The chemical problem at this site on choline kinase was how to cover a mixed surface. Its helices and loops set hydrophobic side chains beside both acidic and basic ones, so a binder had to bury the greasy parts while accommodating the charges around them. The binder here was a nanobody (VHH), and residues are numbered sequentially along each chain, without an antibody numbering scheme. All structures were models, and every effect on binding was predicted from those models rather than measured.

Target sequence: MKAVILTAGQGTRLRPMTDDFPKCLIPVNGKPIIQYQLECIEKNGIGECIIVVGFKGEMVERHLGSQFGNTKLIYIKNDWFKETNNIYSLWLARHHLLEDIILLEGDVLFKPHLLEEIQRSPHPNLAVVDKFQSPMNGTIISANSGFATDMILKINQPVDFDYRDALKTVNIYTFSRATLQDHLLPALEVLVSEGQTDQFYERAIAQLIAQGDLLLATHLIGNGNWAEIDELEDLRKAEEIVARWAN

Starting nanobody: QVQLQESGGGLVQAGGSLRLSCAVSGSNFRPGAMGWYRQAPGKQREFVASIGTSGRTKYRDSVKGRFTISRDNAKNTVYLQMNSLKPEDTAVYYCNALVELLGPIFVLELYWGQGTQVTVSS

The two are predicted to dock like this:
Amino acid sequence: MKAVILTAGQGTRLRPMTDDFPKCLIPVNGKPIIQYQLECIEKNGIGECIIVVGFKGEMVERHLGSQFGNTKLIYIKNDWFKETNNIYSLWLARHHLLEDIILLEGDVLFKPHLLEEIQRSPHPNLAVVDKFQSPMNGTIISANSGFATDMILKINQPVDFDYRDALKTVNIYTFSRATLQDHLLPALEVLVSEGQTDQFYERAIAQLIAQGDLLLATHLIGNGNWAEIDELEDLRKAEEIVARWAN
Amino acid sequence: QVQLQESGGGLVQAGGSLRLSCAVSGSNFRPGAMGWYRQAPGKQREFVASIGTSGRTKYRDSVKGRFTISRDNAKNTVYLQMNSLKPEDTAVYYCNALVELLGPIFVLELYWGQGTQVTVSS
Repeated sequence: MKAVILTAGQGTRLRPMTDDFPKCLIPVNGKPIIQYQLECIEKNGIGECIIVVGFKGEMVERHLGSQFGNTKLIYIKNDWFKETNNIYSLWLARHHLLEDIILLEGDVLFKPHLLEEIQRSPHPNLAVVDKFQSPMNGTIISANSGFATDMILKINQPVDFDYRDALKTVNIYTFSRATLQDHLLPALEVLVSEGQTDQFYERAIAQLIAQGDLLLATHLIGNGNWAEIDELEDLRKAEEIVARWAN
Repeated sequence: QVQLQESGGGLVQAGGSLRLSCAVSGSNFRPGAMGWYRQAPGKQREFVASIGTSGRTKYRDSVKGRFTISRDNAKNTVYLQMNSLKPEDTAVYYCNALVELLGPIFVLELYWGQGTQVTVSS
């Protein structure tokens, strides 16, 4: 199993903090966001982590080097980070996706035991989710009996959408080698070849669910067990949440 | 080691003005973005304003047009000019700075000041 961290973006909503520095290196309680992730990856016996960098990627490489504990770090550069989104970053990593993966975004913090929990799952493909609560924003999943029935990106959510049973994606996934080879990578190739490089990779996942080509289990992480760092206000909230995990 | 020292807090009547200062001191460092947060009694600490090295600013909506953040890069000092103060602006104001520590490895740290009390009477 390999880990994949997508962290090429400019972090424009965290400006001016991200004017000169990549989002993943911003410290939370004295530790960079990506370091929390790498500690969990290394602790769970994952021997390789693919890190897709873009904006200020040289700083990421200088900070982390080529090894984190027992985990080898492999960098892939998205030189088109201004014009593309995470679908393209994931596509650039395609030649390293030859086994089961854990897929992460470089702006999410999560409870210390999450990766242990999802590695114990019997399901080959899994999405980490939380119950939707205002003011959450982004991609949602409708599920039945613990499996996704629909994945609905923000742009496709009507103003009167009923969120009562909706699940918010945490942007943490596992995919089996077979799913990557037979479904996800081919779907990414089609979208990228059609010029759809400014999209979220979740568009490919949503398409596969709608086509019946992907059985995606849900893993409920729970309120207070994760934080997304998108804006300056999120940083303060993340510090409080992470501090509670130490107790 | 890097330290932040705040000054300029105090008691002021509604409609008045205060100017806060926060100096970043130490050796072998380069400050990046600097900012101000506040915490009222019984409330969570909230963002007020921030400023980057090139002068890019961001403000909390409730303070836009009343507060102005500025910095002096030669003095490593950030300022918050607070005009048209309201009783709801009463809080402890904290500065912070995102700092590159200069050395053999790249290190980025977020430092906080001790806070300065601002009290706006009606």

In the starting model, the binder's CDR1 and CDR2 sat against the target stretch from Arg15 to Asp20. CDR3 covered the target's Met17, Phe21, Leu25, Pro27, Met59 and His63, while the framework reached its Leu232, Glu233 and Arg236. Each variant was built on the running best and compared with it.

The first variant was G52L in CDR2, which in silico lowered affinity sharply. The binder's Gly52 had only grazed the target's Pro16 and Asp19, and with leucine there the complex could not be modelled with confidence. Light contact need not mean spare room: glycine may have allowed a close approach or a backbone shape that leucine could not. The starting design stayed.

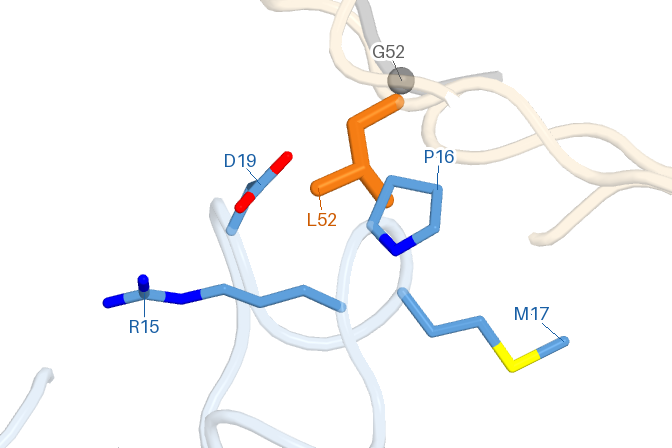
G52L overlaid on the earlier design's pose near target Arg15, Pro16, Met17 and Asp19, with the old side chain gray, the new one orange and target residues blue. In every panel, a dashed line is a polar contact in that particular model; the text counts only contacts that most of the models share.

Next came R56Y in CDR2 with L110E in CDR3, and predicted affinity worsened greatly. The binder's Arg56 had lain against the target's Arg15, Pro16 and Asp19, forming a salt bridge with Asp19 despite the nearby positive charge of Arg15. Leu110 had just brushed the target's Met17, Pro27, Leu235 and Glu239. No reliable pose emerged. Losing the salt bridge could have been responsible, as could putting an acid beside hydrophobic residues and another acid. Both edits were dropped.

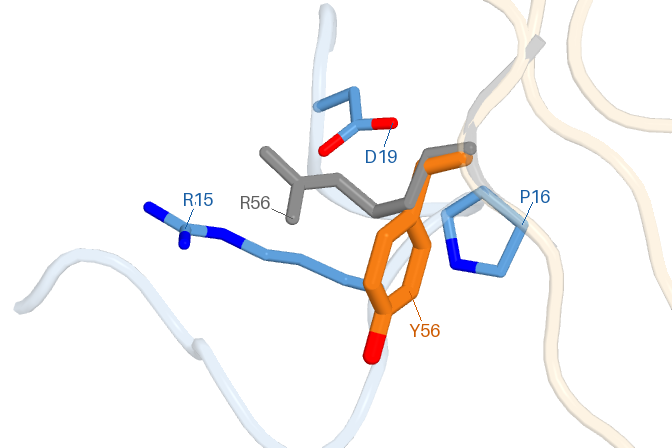
R56Y overlaid on the earlier design's pose, with target Arg15, Pro16 and Asp19.

Variant A33R, in CDR1, was predicted to be strongly affinity-lowering. The binder's Ala33 had rested its methyl group on the target's Pro16 and Met17, whereas the arginine version had no dependable placement. A long, charged side chain probably did not fit that snug nonpolar spot, even with the target's Asp19 and Asp20 nearby. Alanine was kept.

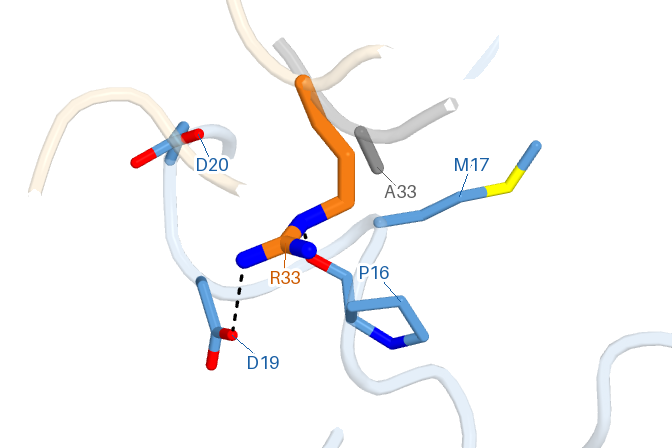
A33R beside target Pro16, Met17, Asp19 and Asp20.

What L108K did, according to the prediction, was greatly reduce binding. Leu108 in CDR3 had covered the target's Phe21 and Leu25, and the lysine variant yielded no convincing complex. The likely cost was stripping water from a charged amine to put it on a hydrophobic patch. Leucine stayed.

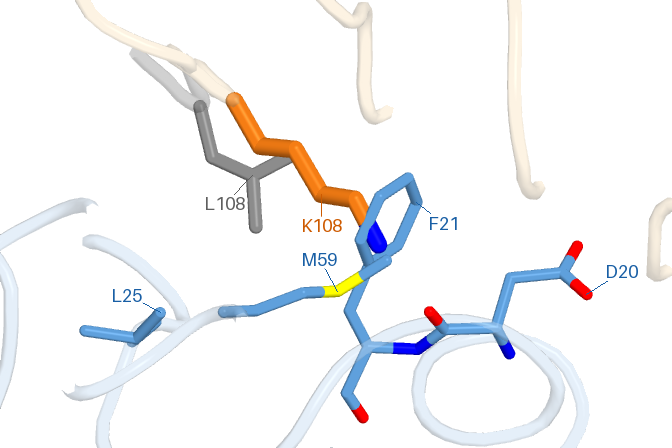
L108K overlaid on the earlier design's pose, with target Asp20, Phe21, Leu25 and Met59.

With S50T and G52E swapped into CDR2, the nanobody ended up a much weaker predicted binder. Its Ser50 had touched the target's Pro16, and Gly52 had skimmed Pro16 and Asp19. The new pose was too uncertain to read. Glutamate added bulk where leucine had already fared badly and brought an acid toward Asp19, so it was a reasonable suspect, but threonine's extra methyl group could not be cleared. Neither edit was retained.

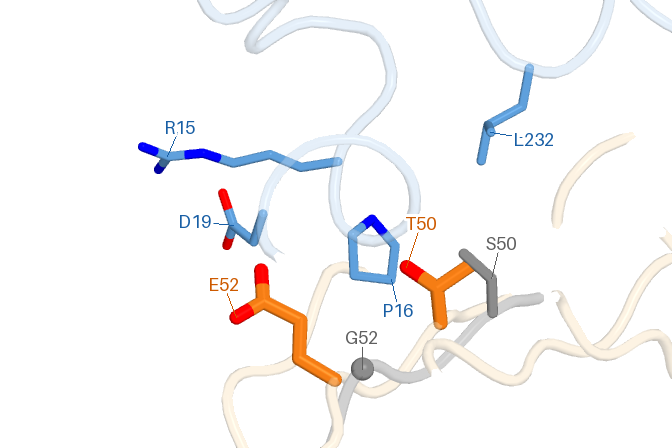
G52E and S50T with target Arg15, Pro16, Asp19 and Leu232.

The pair T53D in CDR2 and E100D in CDR3 was expected to lower affinity substantially. The binder's Thr53 had hydrogen-bonded to the target's Asp20, while Glu100 had made only glancing contact with the target's Phe21. The variant gave no trustworthy pose. Replacing a hydroxyl with a carboxylate plausibly turned a hydrogen bond into repulsion, though shortening residue 100 may also have mattered. The starting design remained the running best.

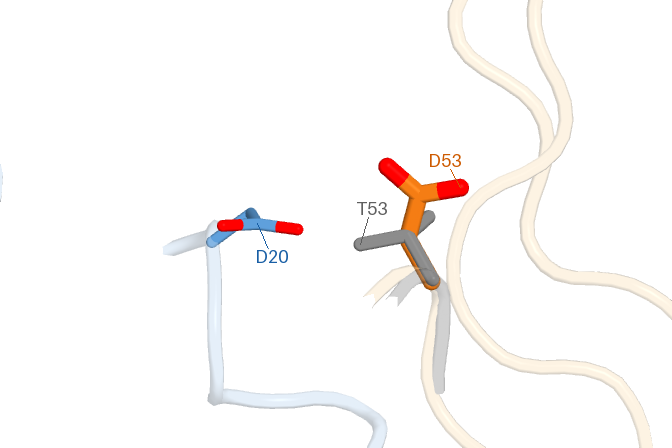
T53D next to target Asp20.

For F106R with E109L, both in CDR3, predicted affinity improved. The binder's Phe106 had lain across the target's Phe21, Leu25, Met59 and His63. Arg106 instead lay along the target's Arg62 and His63, keeping the backbone hydrogen bond to His63. That put two positive charges close together, but arginines can stack their flat ends where water is accessible. Leu109 lightly touched the target's Pro27, as Glu109 had, and also Gly30.

Elsewhere, the binder's Glu100 gained packing and a hydrogen bond with His63, and Thr53 settled against Asp20. The binder's Arg45 lost its packing on Arg236, and Lys58 lost a hydrogen bond to the target's Arg13 backbone. The benefit may have come from this wider rearrangement, and this variant alone could not divide the credit. Both edits were carried forward.

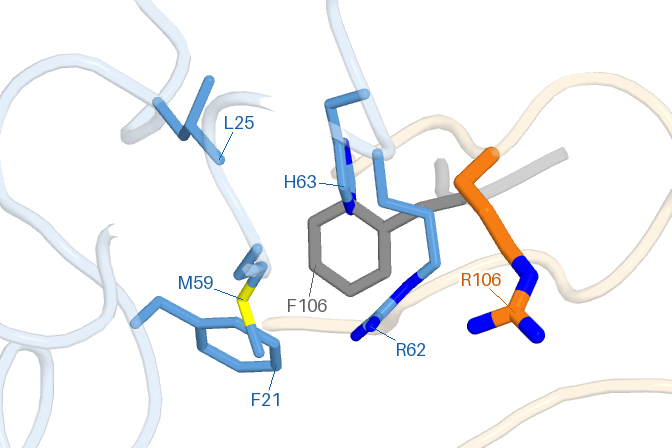
F106R among target Phe21, Leu25, Met59, Arg62 and His63.

The variant combining S50W in CDR2 with L108E in CDR3 came out as strongly affinity-lowering in the prediction. The binder's Ser50 had been against the target's Pro16, and Leu108 by now covered Phe21, Leu25 and Pro27. No credible arrangement was found. Tryptophan may have been too big, and glutamate, like lysine before it, put a charge on the hydrophobic patch. Both were discarded.

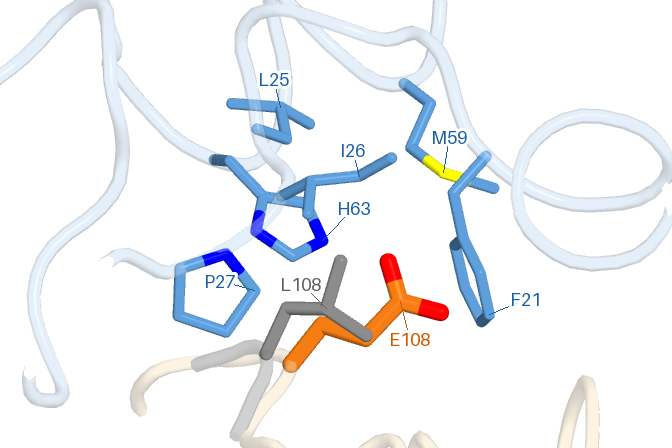
L108E overlaid on the earlier design's pose, with target Phe21, Leu25, Ile26, Pro27, Met59 and His63.

What S50D did on its own was boost predicted binding. The binder's Asp50 sat against the target's Pro16 just as serine had, with no new salt bridge or hydrogen bond to the target, so the contacts did not explain the gain. Asp50 joined the running best.

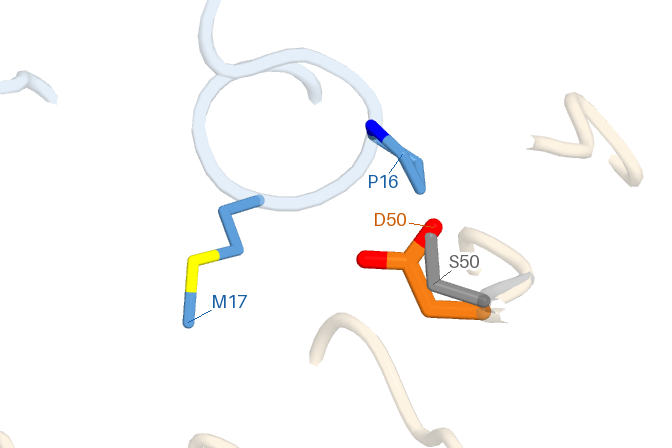
S50D beside target Pro16 and Met17.

Swapping phenylalanine back in with R106F left a much weaker binder in the model. The binder's Arg106 had been leaning on the target's Arg62 and His63. Phe106 returned to Phe21, Leu25, Met59 and His63, with a backbone hydrogen bond to His63, while the binder's Leu109 and Leu110 gained packing on Gly30 and Met17. However, the binder's Glu100 lost its hydrogen bond to His63 and its packing on Phe21, and Thr53 lost its packing on Asp20.

This single edit showed that arginine itself mattered in this background. My inference is that it let neighboring residues seat better, which outweighed the extra hydrophobic contact of phenylalanine. Arg106 stayed.

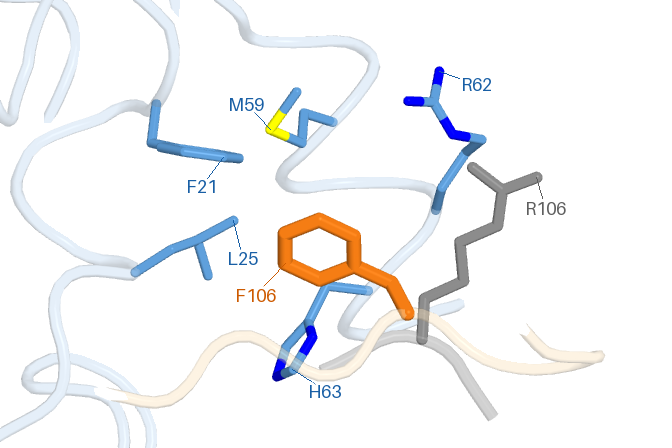
R106F among target Phe21, Leu25, Met59, Arg62 and His63.

In silico, L110W in CDR3 raised affinity. The binder's Leu110 had scarcely reached the target's Pro27, whereas Trp110 packed against Met17 and Pro27 and hydrogen-bonded to the Pro27 backbone. An indole offers both a broad nonpolar face and an NH donor, which seemed to suit hydrophobic side chains beside an available carbonyl. The binder's Leu108 also gained contact with the target's His63, and Leu109 with Gly30. Trp110 was carried forward.

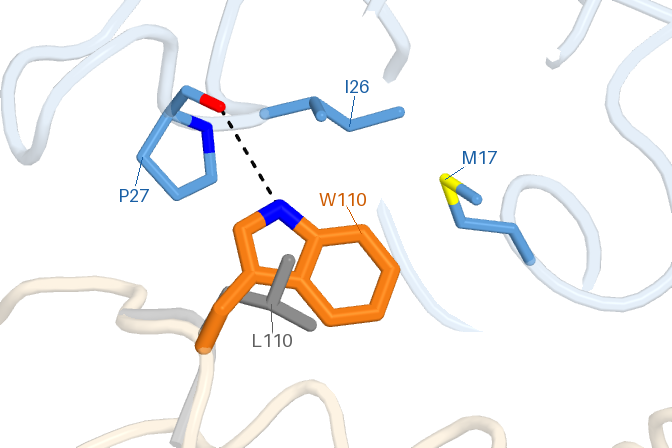
L110W with target Met17, Ile26 and Pro27.

With E100H in CDR3, computed affinity worsened markedly. The binder's Glu100 had packed on the target's Phe21 and His63 and hydrogen-bonded to His63, but the histidine variant could not be placed reliably. A shorter, mostly neutral ring probably could not reproduce that bond, and may also have lost a favorable pairing with the binder's own Arg106, although that is conjecture. Glutamate was retained.

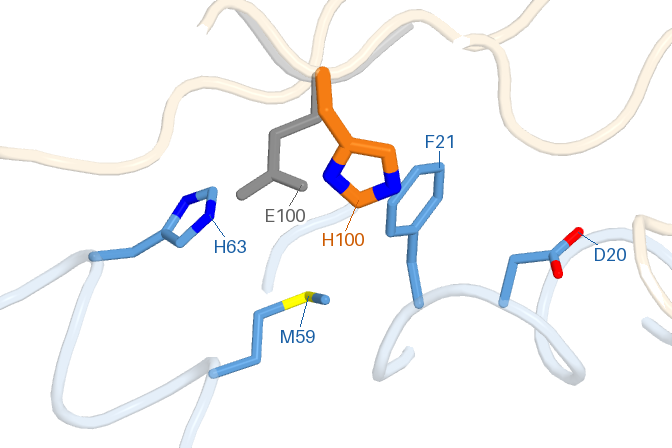
E100H overlaid on the earlier design's pose, with target Asp20, Phe21, Met59 and His63.

Variant L98F plus R106F, both in CDR3, was predicted to be heavily affinity-lowering. The binder's Phe98 kept leucine's contacts with the target's Met17, Phe21 and Pro27 and added Ile26. Phe106 gave up the target's Arg62 for Phe21 and Leu25 while still touching His63. Meanwhile the binder's Glu100 and Leu108 both lost their hold on His63, including the Glu100 hydrogen bond. Since R106F alone had already been costly, this said little about L98F except that it did not rescue the design. Neither edit was kept.

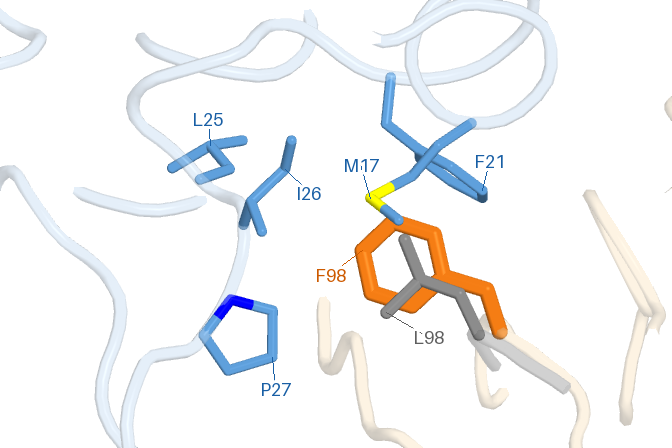
L98F among target Met17, Phe21, Leu25, Ile26 and Pro27.

What G32E in CDR1 and W110F in CDR3 did together was cut predicted binding steeply. The binder's Gly32 had been at the fringe of the target's Asp20 and Phe21, and Glu32 packed on Phe21 but brought its charge close to Asp20. Phe110 touched the target's Met17, Ile26, Pro27 and Leu235, yet lacked tryptophan's donor for the Pro27 backbone.

The binder gained hydrogen bonds from Lys58 to the target's Arg13 backbone and from Asn96 to Arg236. It lost the packing of Thr53 on Asp20 and of Leu98 on Phe21, along with the bond from Glu100 to His63. Charge repulsion, the missing indole bond or both could have been to blame, and the pair was dropped.

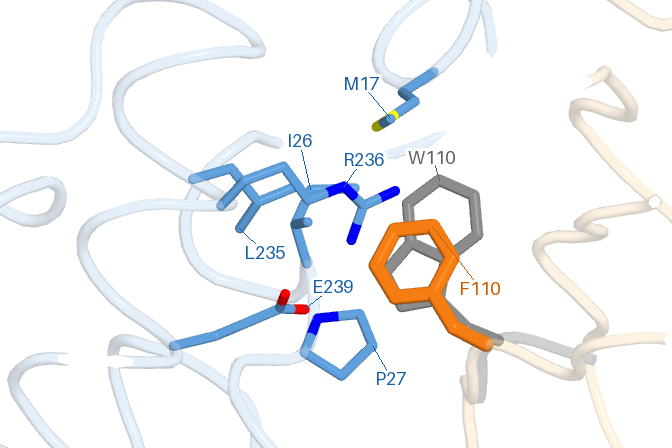
W110F with target Met17, Ile26, Pro27, Leu235, Arg236 and Glu239.

The best design overall therefore carried S50D, F106R, E109L and L110W. It had a confidently modelled interface and was predicted to bind far better than the start.

Final nanobody: QVQLQESGGGLVQAGGSLRLSCAVSGSNFRPGAMGWYRQAPGKQREFVADIGTSGRTKYRDSVKGRFTISRDNAKNTVYLQMNSLKPEDTAVYYCNALVELLGPIRVLLWYWGQGTQVTVSS

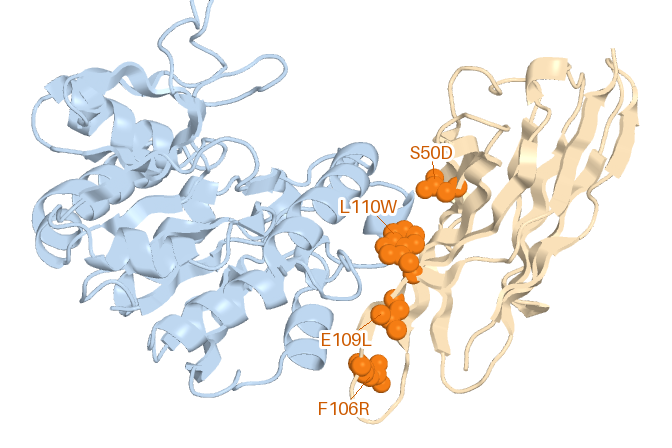
The whole final complex, with the target pale blue, the binder pale orange and the side chains that differ from the start shown as orange spheres.

For this target, the predictions favored a hydrophobic CDR3 core with well-placed polar groups around it. The binder's Leu98, Leu108 and Trp110 together covered the target's Met17, Phe21, Leu25 and Pro27, with tryptophan also bonding to the backbone. At the target's His63, the preferred arrangement was a hydrogen-bonding glutamate at binder position 100 and an arginine at 106, despite the neighboring Arg62. Leu109 rested on the target's Gly30, though its own contribution was never isolated.

Around the target's Pro16, the models favored compact binder residues: Ala33, Gly52 and Asp50, the last for reasons the contacts left unclear. The target's Asp19 and Asp20 were served by the binder's Arg56 salt bridge and Thr53 hydrogen bonds, while framework Tyr37 and Phe47 met the target's Arg236 and Leu232.

The clearest things to avoid, by these predictions, were bulk at binder positions 33 and 52, charge at 108, histidine at 100 and phenylalanine at 106. Acids at 32 or 53, close to the target's Asp20, also looked unfavorable, but were only tried alongside other edits.